# Nanobody variants against an Agarivorans lipoprotein

The target was a lipoprotein from unclassified Agarivorans, possibly a single domain of it.

Target sequence: MFSVKNNIVWLAVLLGVTACNSDKPLTDQNYTLHSSYSIENLSNYPFSLSITLNQQVITLGASPFSGTIAPGERRSLLEFVDIANANNPPSASFEQLTIQADLGDGMRTVYQQVTDQDWQHTISSNSKENYLLTLVDADLAL

Starting nanobody, numbered sequentially like the target: QVQLVESGGGLVQAGGSLRLSCAASGSISSALLVGWYRQAPGKQRELVAAIFRNGRPYYADSVKGRFTLSRDNAKNTVYLQMNSLKPEDTAVYYCNVAKSDFYWGQGTQVTVSS

A model of the two together, with the target as the first chain:
Amino acid sequence: MFSVKNNIVWLAVLLGVTACNSDKPLTDQNYTLHSSYSIENLSNYPFSLSITLNQQVITLGASPFSGTIAPGERRSLLEFVDIANANNPPSASFEQLTIQADLGDGMRTVYQQVTDQDWQHTISSNSKENYLLTLVDADLAL
Amino acid sequence: QVQLVESGGGLVQAGGSLRLSCAASGSISSALLVGWYRQAPGKQRELVAAIFRNGRPYYADSVKGRFTLSRDNAKNTVYLQMNSLKPEDTAVYYCNVAKSDFYWGQGTQVTVSS
């Protein structure tokens, strides 16, 4: 019966040609990543936020938080799902993120340049990530 | 929490058709994504078809023109019509709904024989 030849040809061709033991990485296209971004206000001052998103994030139907973040509050700013190969650091998602507070002499900007190193990156599964910005009084401009 | 129940998988000859269904226990109208993934033996799981929150569709290049994703929000059900099936389409197919968390079905086997 011819089954042995079919098995041998199938095994040799697939394993020999596709020898995925090469140093080439496997593609990770065609999967999604859930990305979320939060802020924790551990200062004594309310935060007023102004957020604009990169266009690619807007096209996914994402809407950023709008409003004020009270002292002691942790607030989700943005979440979305996209086809992704890696992570989505804050600088790739926010076009602008500006935080203003009144430190006693009027509203002033206390954070505005999105610097990825300011955010704690947590990966809760292969397909979920969170970025957390925590601000205390010492982080605010005087 | 959303539970997902898939149906419609099976064995079919090349050139044939199957329709997969995924019934959700909760609303899918607010989902960030609804769609279908597949995983063939020895391969990474891949996104086959999806509808994003803003209504944008996605189809993997390997299935464009052959597969059609649709949803019925009133029935909380997602469908994948698979036409002109090929042996390369053999895989376990998973329904996926993404909200604040990802919800997955247990998978349904599709086997396309030559």
């Amino acid at each position: 019966m011819f089954s042995v030849k079919n098995n041998i040809v199938w095994l040799a061709v697939l394993l020999g040609v596709t020898a995925c033991n090469s140093d080439k990485p496997l593609t990770d296209q065609n999967y999604t990543l859930h990305s979320s971004y939060s802020i924790e206000n551990l200062s004594n001052y309310p935060f007023s936020l102004s957020i604009t998103l990169n266009q690619q994030v807007i096209t996914l139907g994402a809407s950023p938080f709008s409003g004020t973040i009270a002292p002691g509050e942790r607030r989700s700013l943005l979440e979305f799902v996209d086809i992704a190969n890696a992570n989505n650091p804050p600088s790739a998602s926010f076009e602008q993120l500006t935080i203003q507070a009144d430190l006693g002499d009027g509203m002033r900007t206390v954070y505005q340049q999105v610097t990825d190193q300011d955010w704690q990156h947590t990966i809760s599964s292969n397909s979920k990530e969170n970025y957390l910005l925590t601000l205390v009084d010492a982080d605010l401009a005087l | 929490q959303v539970q997902l129940v898939e149906s419609g998988g099976g064995l079919v000859q090349a050139g044939g058709s199957l329709r997969l269904s995924c019934a959700a226990s909760g609303s899918i109208s607010s989902a960030l994504l609804v769609g279908w993934y597949r995983q063939a033996p020895g391969k990474q799981r891949e996104l086959v078809a999806a509808i994003f929150r803003n209504g944008r569709p996605y189809y993997a290049d390997s299935v464009k023109g052959r597969f059609t994703l649709s949803r019925d929000n009133a029935k909380n059900t997602v469908y994948l019509q698979m036409n002109s099936l090929k042996p390369e389409d053999t895989a376990v197919y998973y329904c996926n709904v993404a909200k604040s968390d990802f919800y997955w079905g247990q998978g349904t086997q599709v086997t396309v024989s030559s």

All structures and changes in binding described here were computed, not measured.

## 1. Leu32Val + Ser100Lys

This pair was predicted to diminish binding sharply, and no reliable complex emerged. In the starting baseline, CDR1 Leu32 lay against the target's Glu79, Phe80 and Val81, while the backbone of CDR3 Ser100 hydrogen-bonded to target Lys128. Valine may have fallen short of that strand, or the new lysine may have been repelled by Lys128.

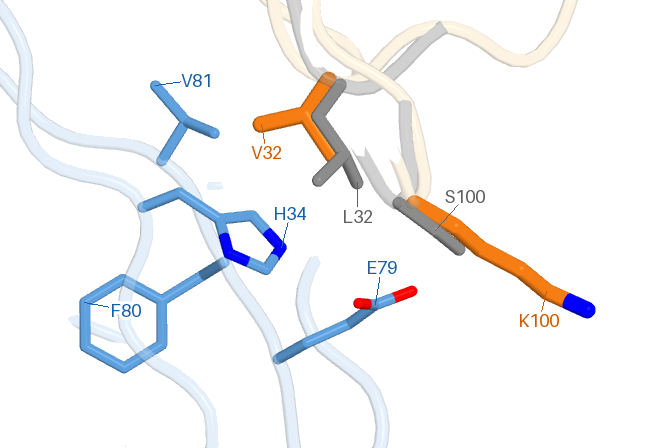
Leu32Val + Ser100Lys overlaid on the baseline pose near Glu79, Phe80 and Val81, with old side chains gray, new ones orange and target residues blue. Only one of the repeated predictions is pictured each time, with dashes for its possible hydrogen bonds; the discussion ignores those that don't recur across predictions.

## 2. Leu33Met + Arg56Tyr

The predicted effect was positive. CDR1 Met33 kept leucine's contact with target Val81, and CDR2 Tyr56 rested against target Thr59, which arginine had only grazed. Binder Ser100 gained a hydrogen bond to target Glu79, although framework Tyr37 and Leu47 lost bonds to the target backbone. The ring's broader packing surface may have helped, but neither substitution was tested alone. This variant became the baseline.

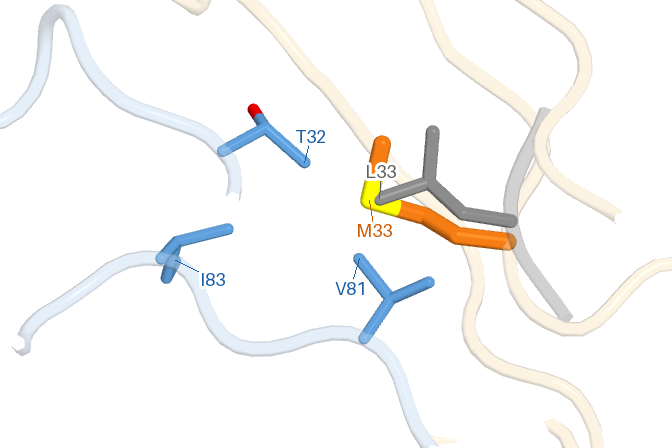
Leu33Met beside target Thr32, Val81 and Ile83.

## 3. Phe52Met + Phe102Val

The variant came out far behind in the prediction, with no dependable pose. CDR2 Phe52 had covered the target's Leu60 and Ile83, and CDR3 Phe102 had met its Thr32, His34, Val81 and Ser127. With both rings removed together, the loss could not be assigned to either from this variant alone.

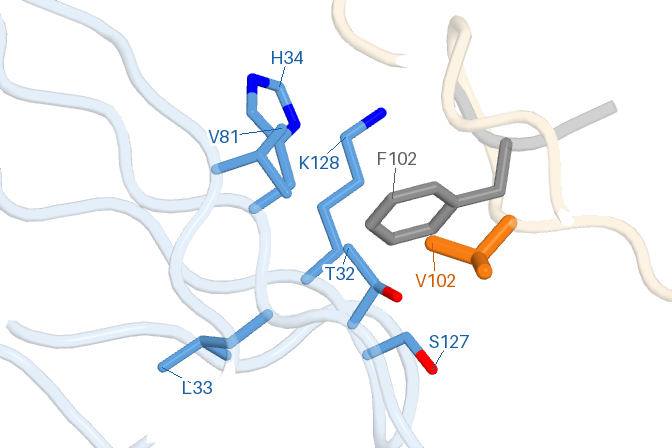
Phe102Val with target Thr32, His34, Val81 and Ser127.

## 4. Leu32Phe + Asp101Tyr

A large predicted loss followed, and the binder could not be placed with confidence. CDR3 Asp101 had formed a salt bridge with target Lys128, which neutral tyrosine cannot reproduce. Phenylalanine may also have fitted poorly where Leu32 met the target strand from Glu79 to Val81.

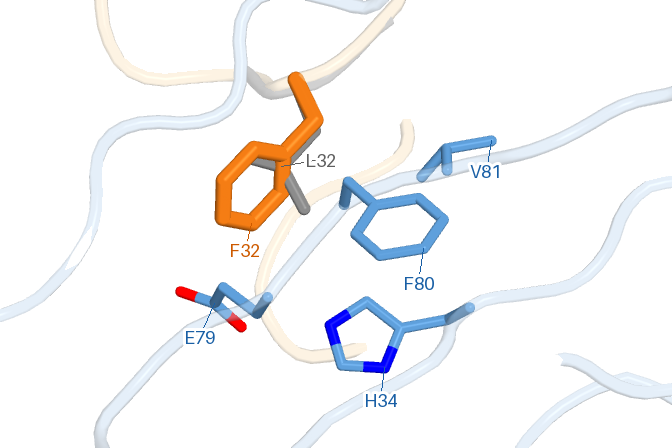
Leu32Phe superimposed on the baseline pose by target Glu79, Phe80 and Val81.

## 5. Phe52Met

This single substitution was expected to hurt badly and left no credible pose. Methionine is hydrophobic but flexible, which suggested that the target's Leu60 and Ile83 needed a broad, rigid partner. This change alone could account for the loss in variant 3.

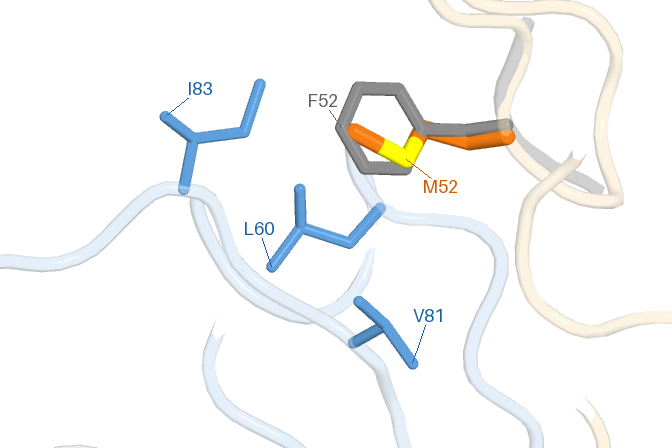
Phe52Met next to target Leu60, Val81 and Ile83.

## 6. Phe52Glu + Arg53Thr

The predicted effect was strongly negative, and the binding mode was unresolved. Glutamate replaced the ring facing the target's Leu60 and Ile83 with a charge, which is costly to bury among hydrocarbons. Threonine removed the neighbouring CDR2 arginine, which had hydrogen-bonded to the backbone of target Gly61. Either could have contributed.

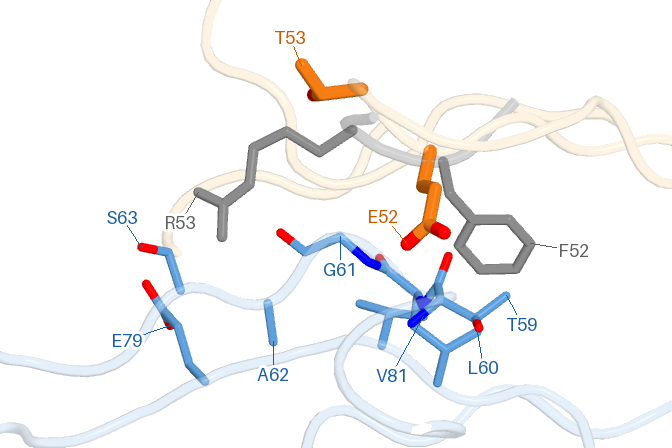
Phe52Glu + Arg53Thr laid over the baseline pose near target Thr59, Leu60 and Gly61.

## 7. Met33Leu + Phe52Leu

In the prediction this pair fell well behind, yielding no trustworthy complex. Leu33 had already been tolerated against target Val81 in the starting design, so Leu52 was the likelier cause. Like methionine, it offered the target's Leu60 and Ile83 no flat aromatic face.

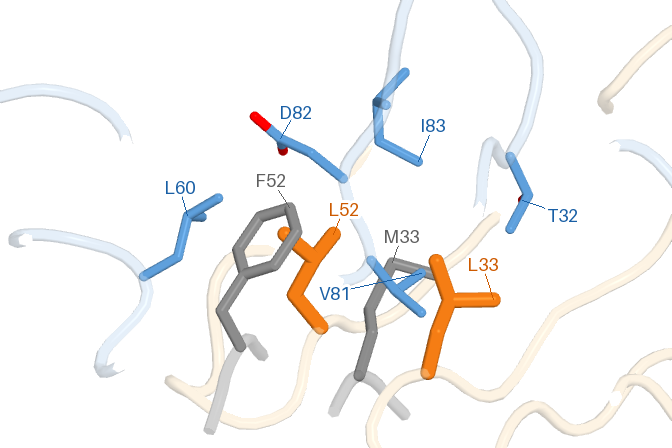
Met33Leu + Phe52Leu among target Thr32, Leu60, Val81 and Ile83.

## 8. Ala98Trp

Predicted binding was essentially unchanged. CDR3 Ala98 had only brushed target Val81, whereas tryptophan reached His34, Val81 and Lys128. However, the pose shifted and binder Ser100 lost its hydrogen bonds to target Glu79 and Lys128. The added packing apparently only offset those losses, and the baseline kept alanine.

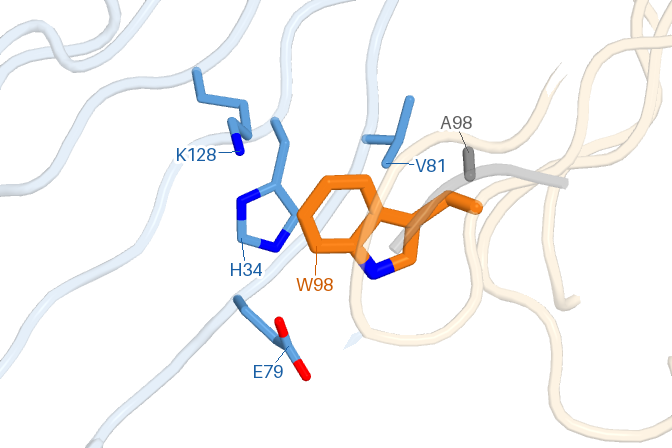
Ala98Trp with target His34, Glu79, Val81 and Lys128.

## 9. Ser100Gly + Phe102Tyr

These CDR3 substitutions were predicted to diminish binding greatly, and no pose was convincing. Glycine lacks the hydroxyl that Ser100 had offered target Glu79, and may have loosened the loop. Tyrosine added a hydroxyl where Phe102 had nestled against the target's Thr32, His34, Val81 and Ser127, possibly crowding the site.

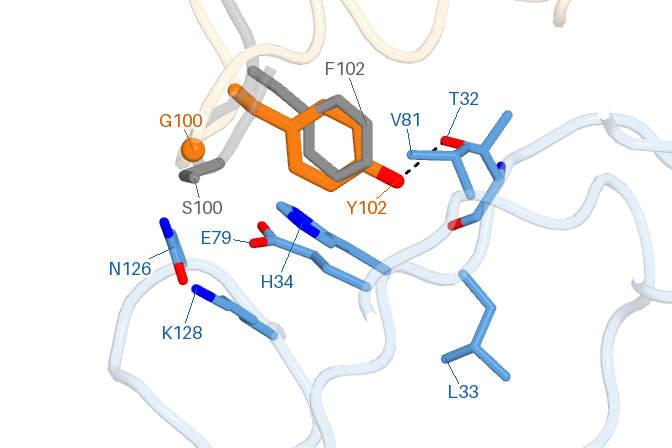
Ser100Gly + Phe102Tyr near target Thr32, His34, Glu79 and Lys128.

## 10. Leu32Phe + Arg53Gln

The result was a predicted loss. In a shifted pose, Phe32 kept the target's Glu79 and Val81 but exchanged Phe80 for His34. Gln53 touched target Gly61 without arginine's hydrogen bond, and binder Ser100 lost its bond to Glu79. The larger ring may have displaced the binder, though the missing Gly61 bond was also a plausible cause.

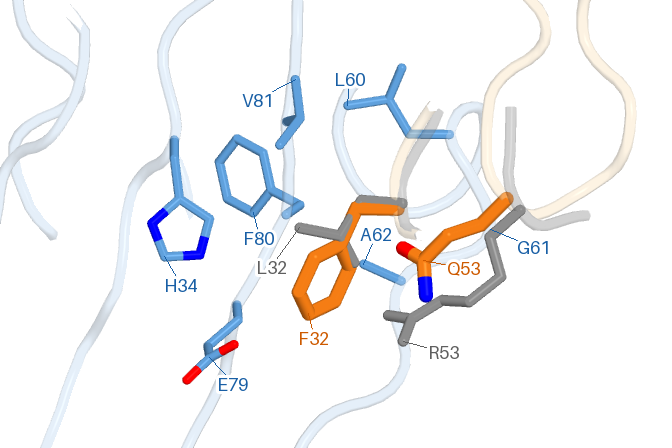
Leu32Phe + Arg53Gln with target His34, Gly61, Glu79, Phe80 and Val81.

## 11. Phe52Trp

A large predicted gain came from this substitution alone. Tryptophan preserved the packing against the target's Leu60 and Ile83 and added a hydrogen bond to the Val81 backbone, presumably through its indole NH. Binder Tyr56 also gained contact with Leu60. Indole thus seemed to suit both the hydrophobic patch and the polar strand backbone beside it. Trp52 joined the baseline.

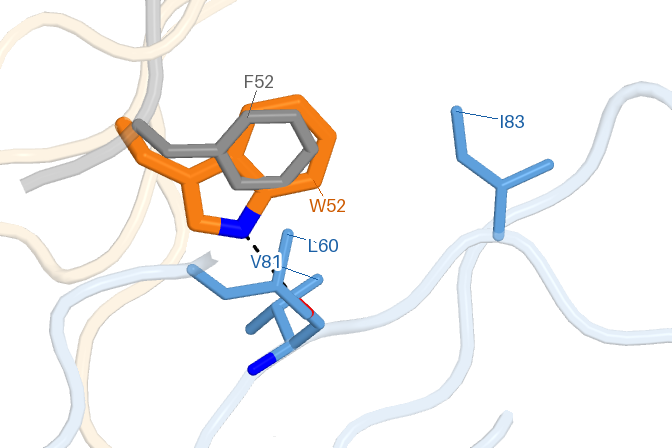
Phe52Trp beside target Leu60, Val81 and Ile83.

## 12. Tyr58Arg + Phe102Val

The variant came out ahead in the prediction, although both positions lost contacts. CDR2 Tyr58 had hydrogen-bonded to target Asn30 and leaned on Ile83, while arginine only skimmed Asp82 and Ile83. Val102 retained the target's Thr32 and Ser127 but gave up His34 and Val81.

As the pose shifted, CDR3 Asn96 gained packing and a hydrogen bond with target Thr32, and Ala98 settled onto Val81. The smaller valine may have let the loop sit closer, but its effect was not isolated. Both substitutions were carried forward.

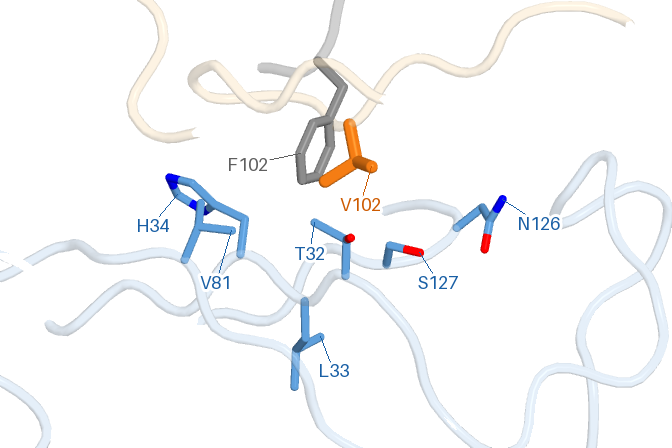
Phe102Val with target Thr32, His34, Val81 and Ser127.

## 13. Met33His + Ser100Asn

Together these were expected to hurt severely, and the complex could not be modelled reliably. Met33 now lay against the target's Thr32 and Val81, where a rigid, polar histidine may have fitted badly. Ser100 was only marginally in contact with target His34 and Lys128, though replacing it could have altered the loop's shape.

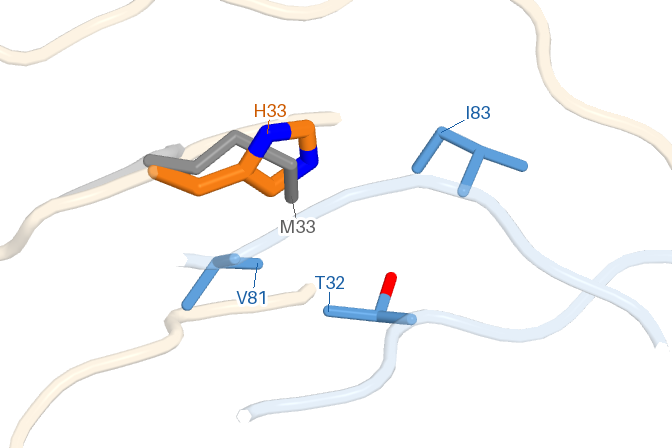
Met33His placed on the baseline pose by target Thr32, Val81 and Ile83.

## 14. Ser100Asn + Val102Ala

The predicted effect was heavily negative. Asn100 made a backbone hydrogen bond to target Lys128, but Ala102 lost valine's hold on target Thr32 and Ser127. The pose moved, breaking the Asp101 salt bridge, the Asn96 packing and the bond from binder Tyr37 to the Thr32 backbone. Alanine may have been too small to anchor CDR3, although Asn100 had now appeared in two losses.

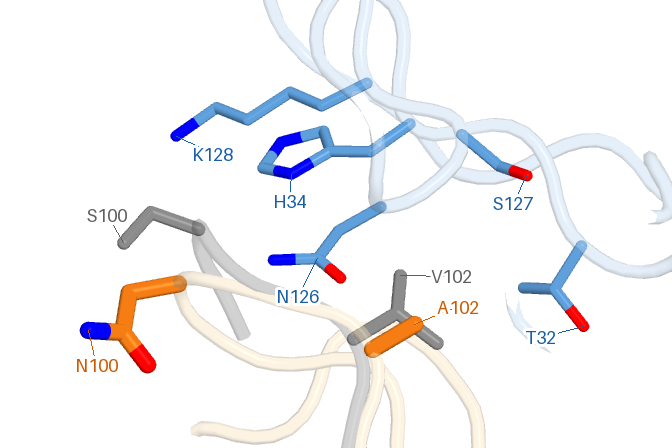
Ser100Asn + Val102Ala near target Thr32, Ser127 and Lys128.

## 15. Ala98Gly

Glycine here was predicted to diminish binding. Without alanine's methyl group, contact with target Val81 nearly vanished. Binder Lys99 gained a backbone hydrogen bond to target His34, but Asp101 lost its salt bridge with Lys128. The methyl probably both filled space and steadied the loop.

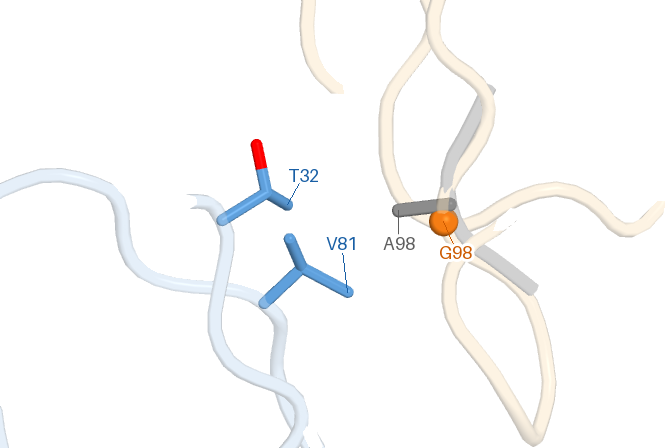
Ala98Gly beside target Thr32 and Val81.

## 16. Tyr56Leu + Asp101Glu

This combination produced a large predicted loss. Glu101 preserved the salt bridge with target Lys128, but Leu56 made no stable contact where tyrosine had covered target Thr59 and Leu60. In the shifted pose, CDR2 Asn54 let go of Thr59 and Gly61, and Tyr37 lost its bond to the Thr32 backbone. That pattern pointed toward the missing ring, though the longer glutamate could also have moved the binder.

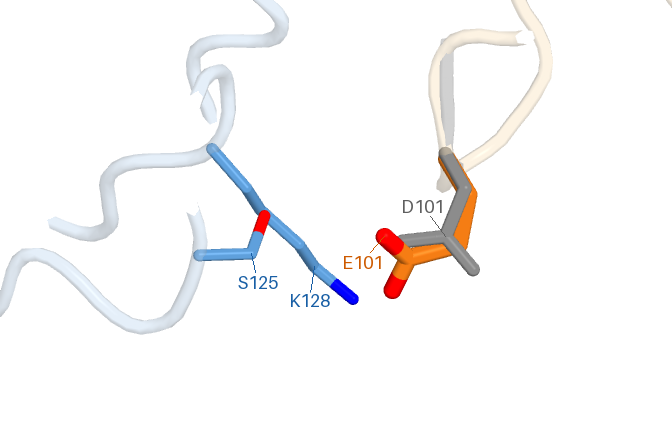
Asp101Glu near target Ser125 and Lys128, with the baseline binder overlaid on the new pose.

## 17. Met33Phe + Trp52Val

The prediction put this variant far behind, without a dependable binding mode. Valine could supply neither tryptophan's broad cover of target Leu60 and Ile83 nor its hydrogen bond to Val81. Phenylalanine may also have crowded the space Met33 had filled against target Thr32 and Val81.

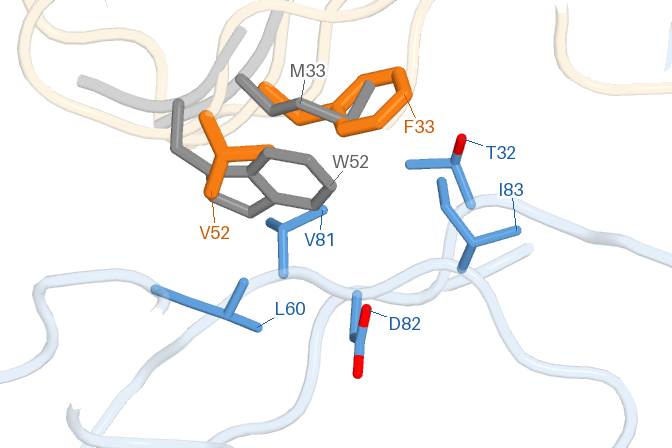
Met33Phe + Trp52Val mapped onto the baseline pose near target Thr32, Leu60, Val81 and Ile83.

## The final design and what the target favored

Variant 12 was the best overall, carrying Leu33Met + Phe52Trp + Arg56Tyr + Tyr58Arg + Phe102Val. It had a confidently modelled interface and a large predicted gain over the start.

Final sequence: QVQLVESGGGLVQAGGSLRLSCAASGSISSALMVGWYRQAPGKQRELVAAIWRNGYPRYADSVKGRFTLSRDNAKNTVYLQMNSLKPEDTAVYYCNVAKSDVYWGQGTQVTVSS

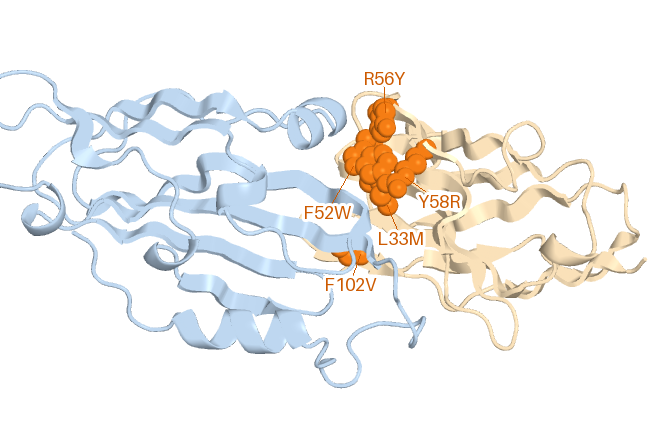
The final complex, with the target pale blue, the binder pale orange and side chains that differ from the start as orange spheres.

The predictions most clearly favored an aromatic at binder position 52, preferably tryptophan, covering target Leu60 and Ile83 and hydrogen-bonding to the Val81 backbone. Nearby, the best design had Tyr56 against target Thr59 and Leu60, and Asn54 bonded to the Thr59 backbone. Around target Val81, moderate hydrophobic side chains fared best: Leu32, Met33 and Ala98, where extra bulk brought no gain. Binder Tyr37 and Asn96 supplied hydrogen bonds to target Thr32, Val102 provided compact packing against Thr32 and Ser127, and Asp101 paired its charge with Lys128.

The predictions argued against non-aromatic residues at 52 and glycine at 98. Weaker evidence, from paired substitutions only, discouraged rings at 32 or 33, replacing Arg53, Tyr56, Ser100 or Asp101, and shrinking 102 to alanine.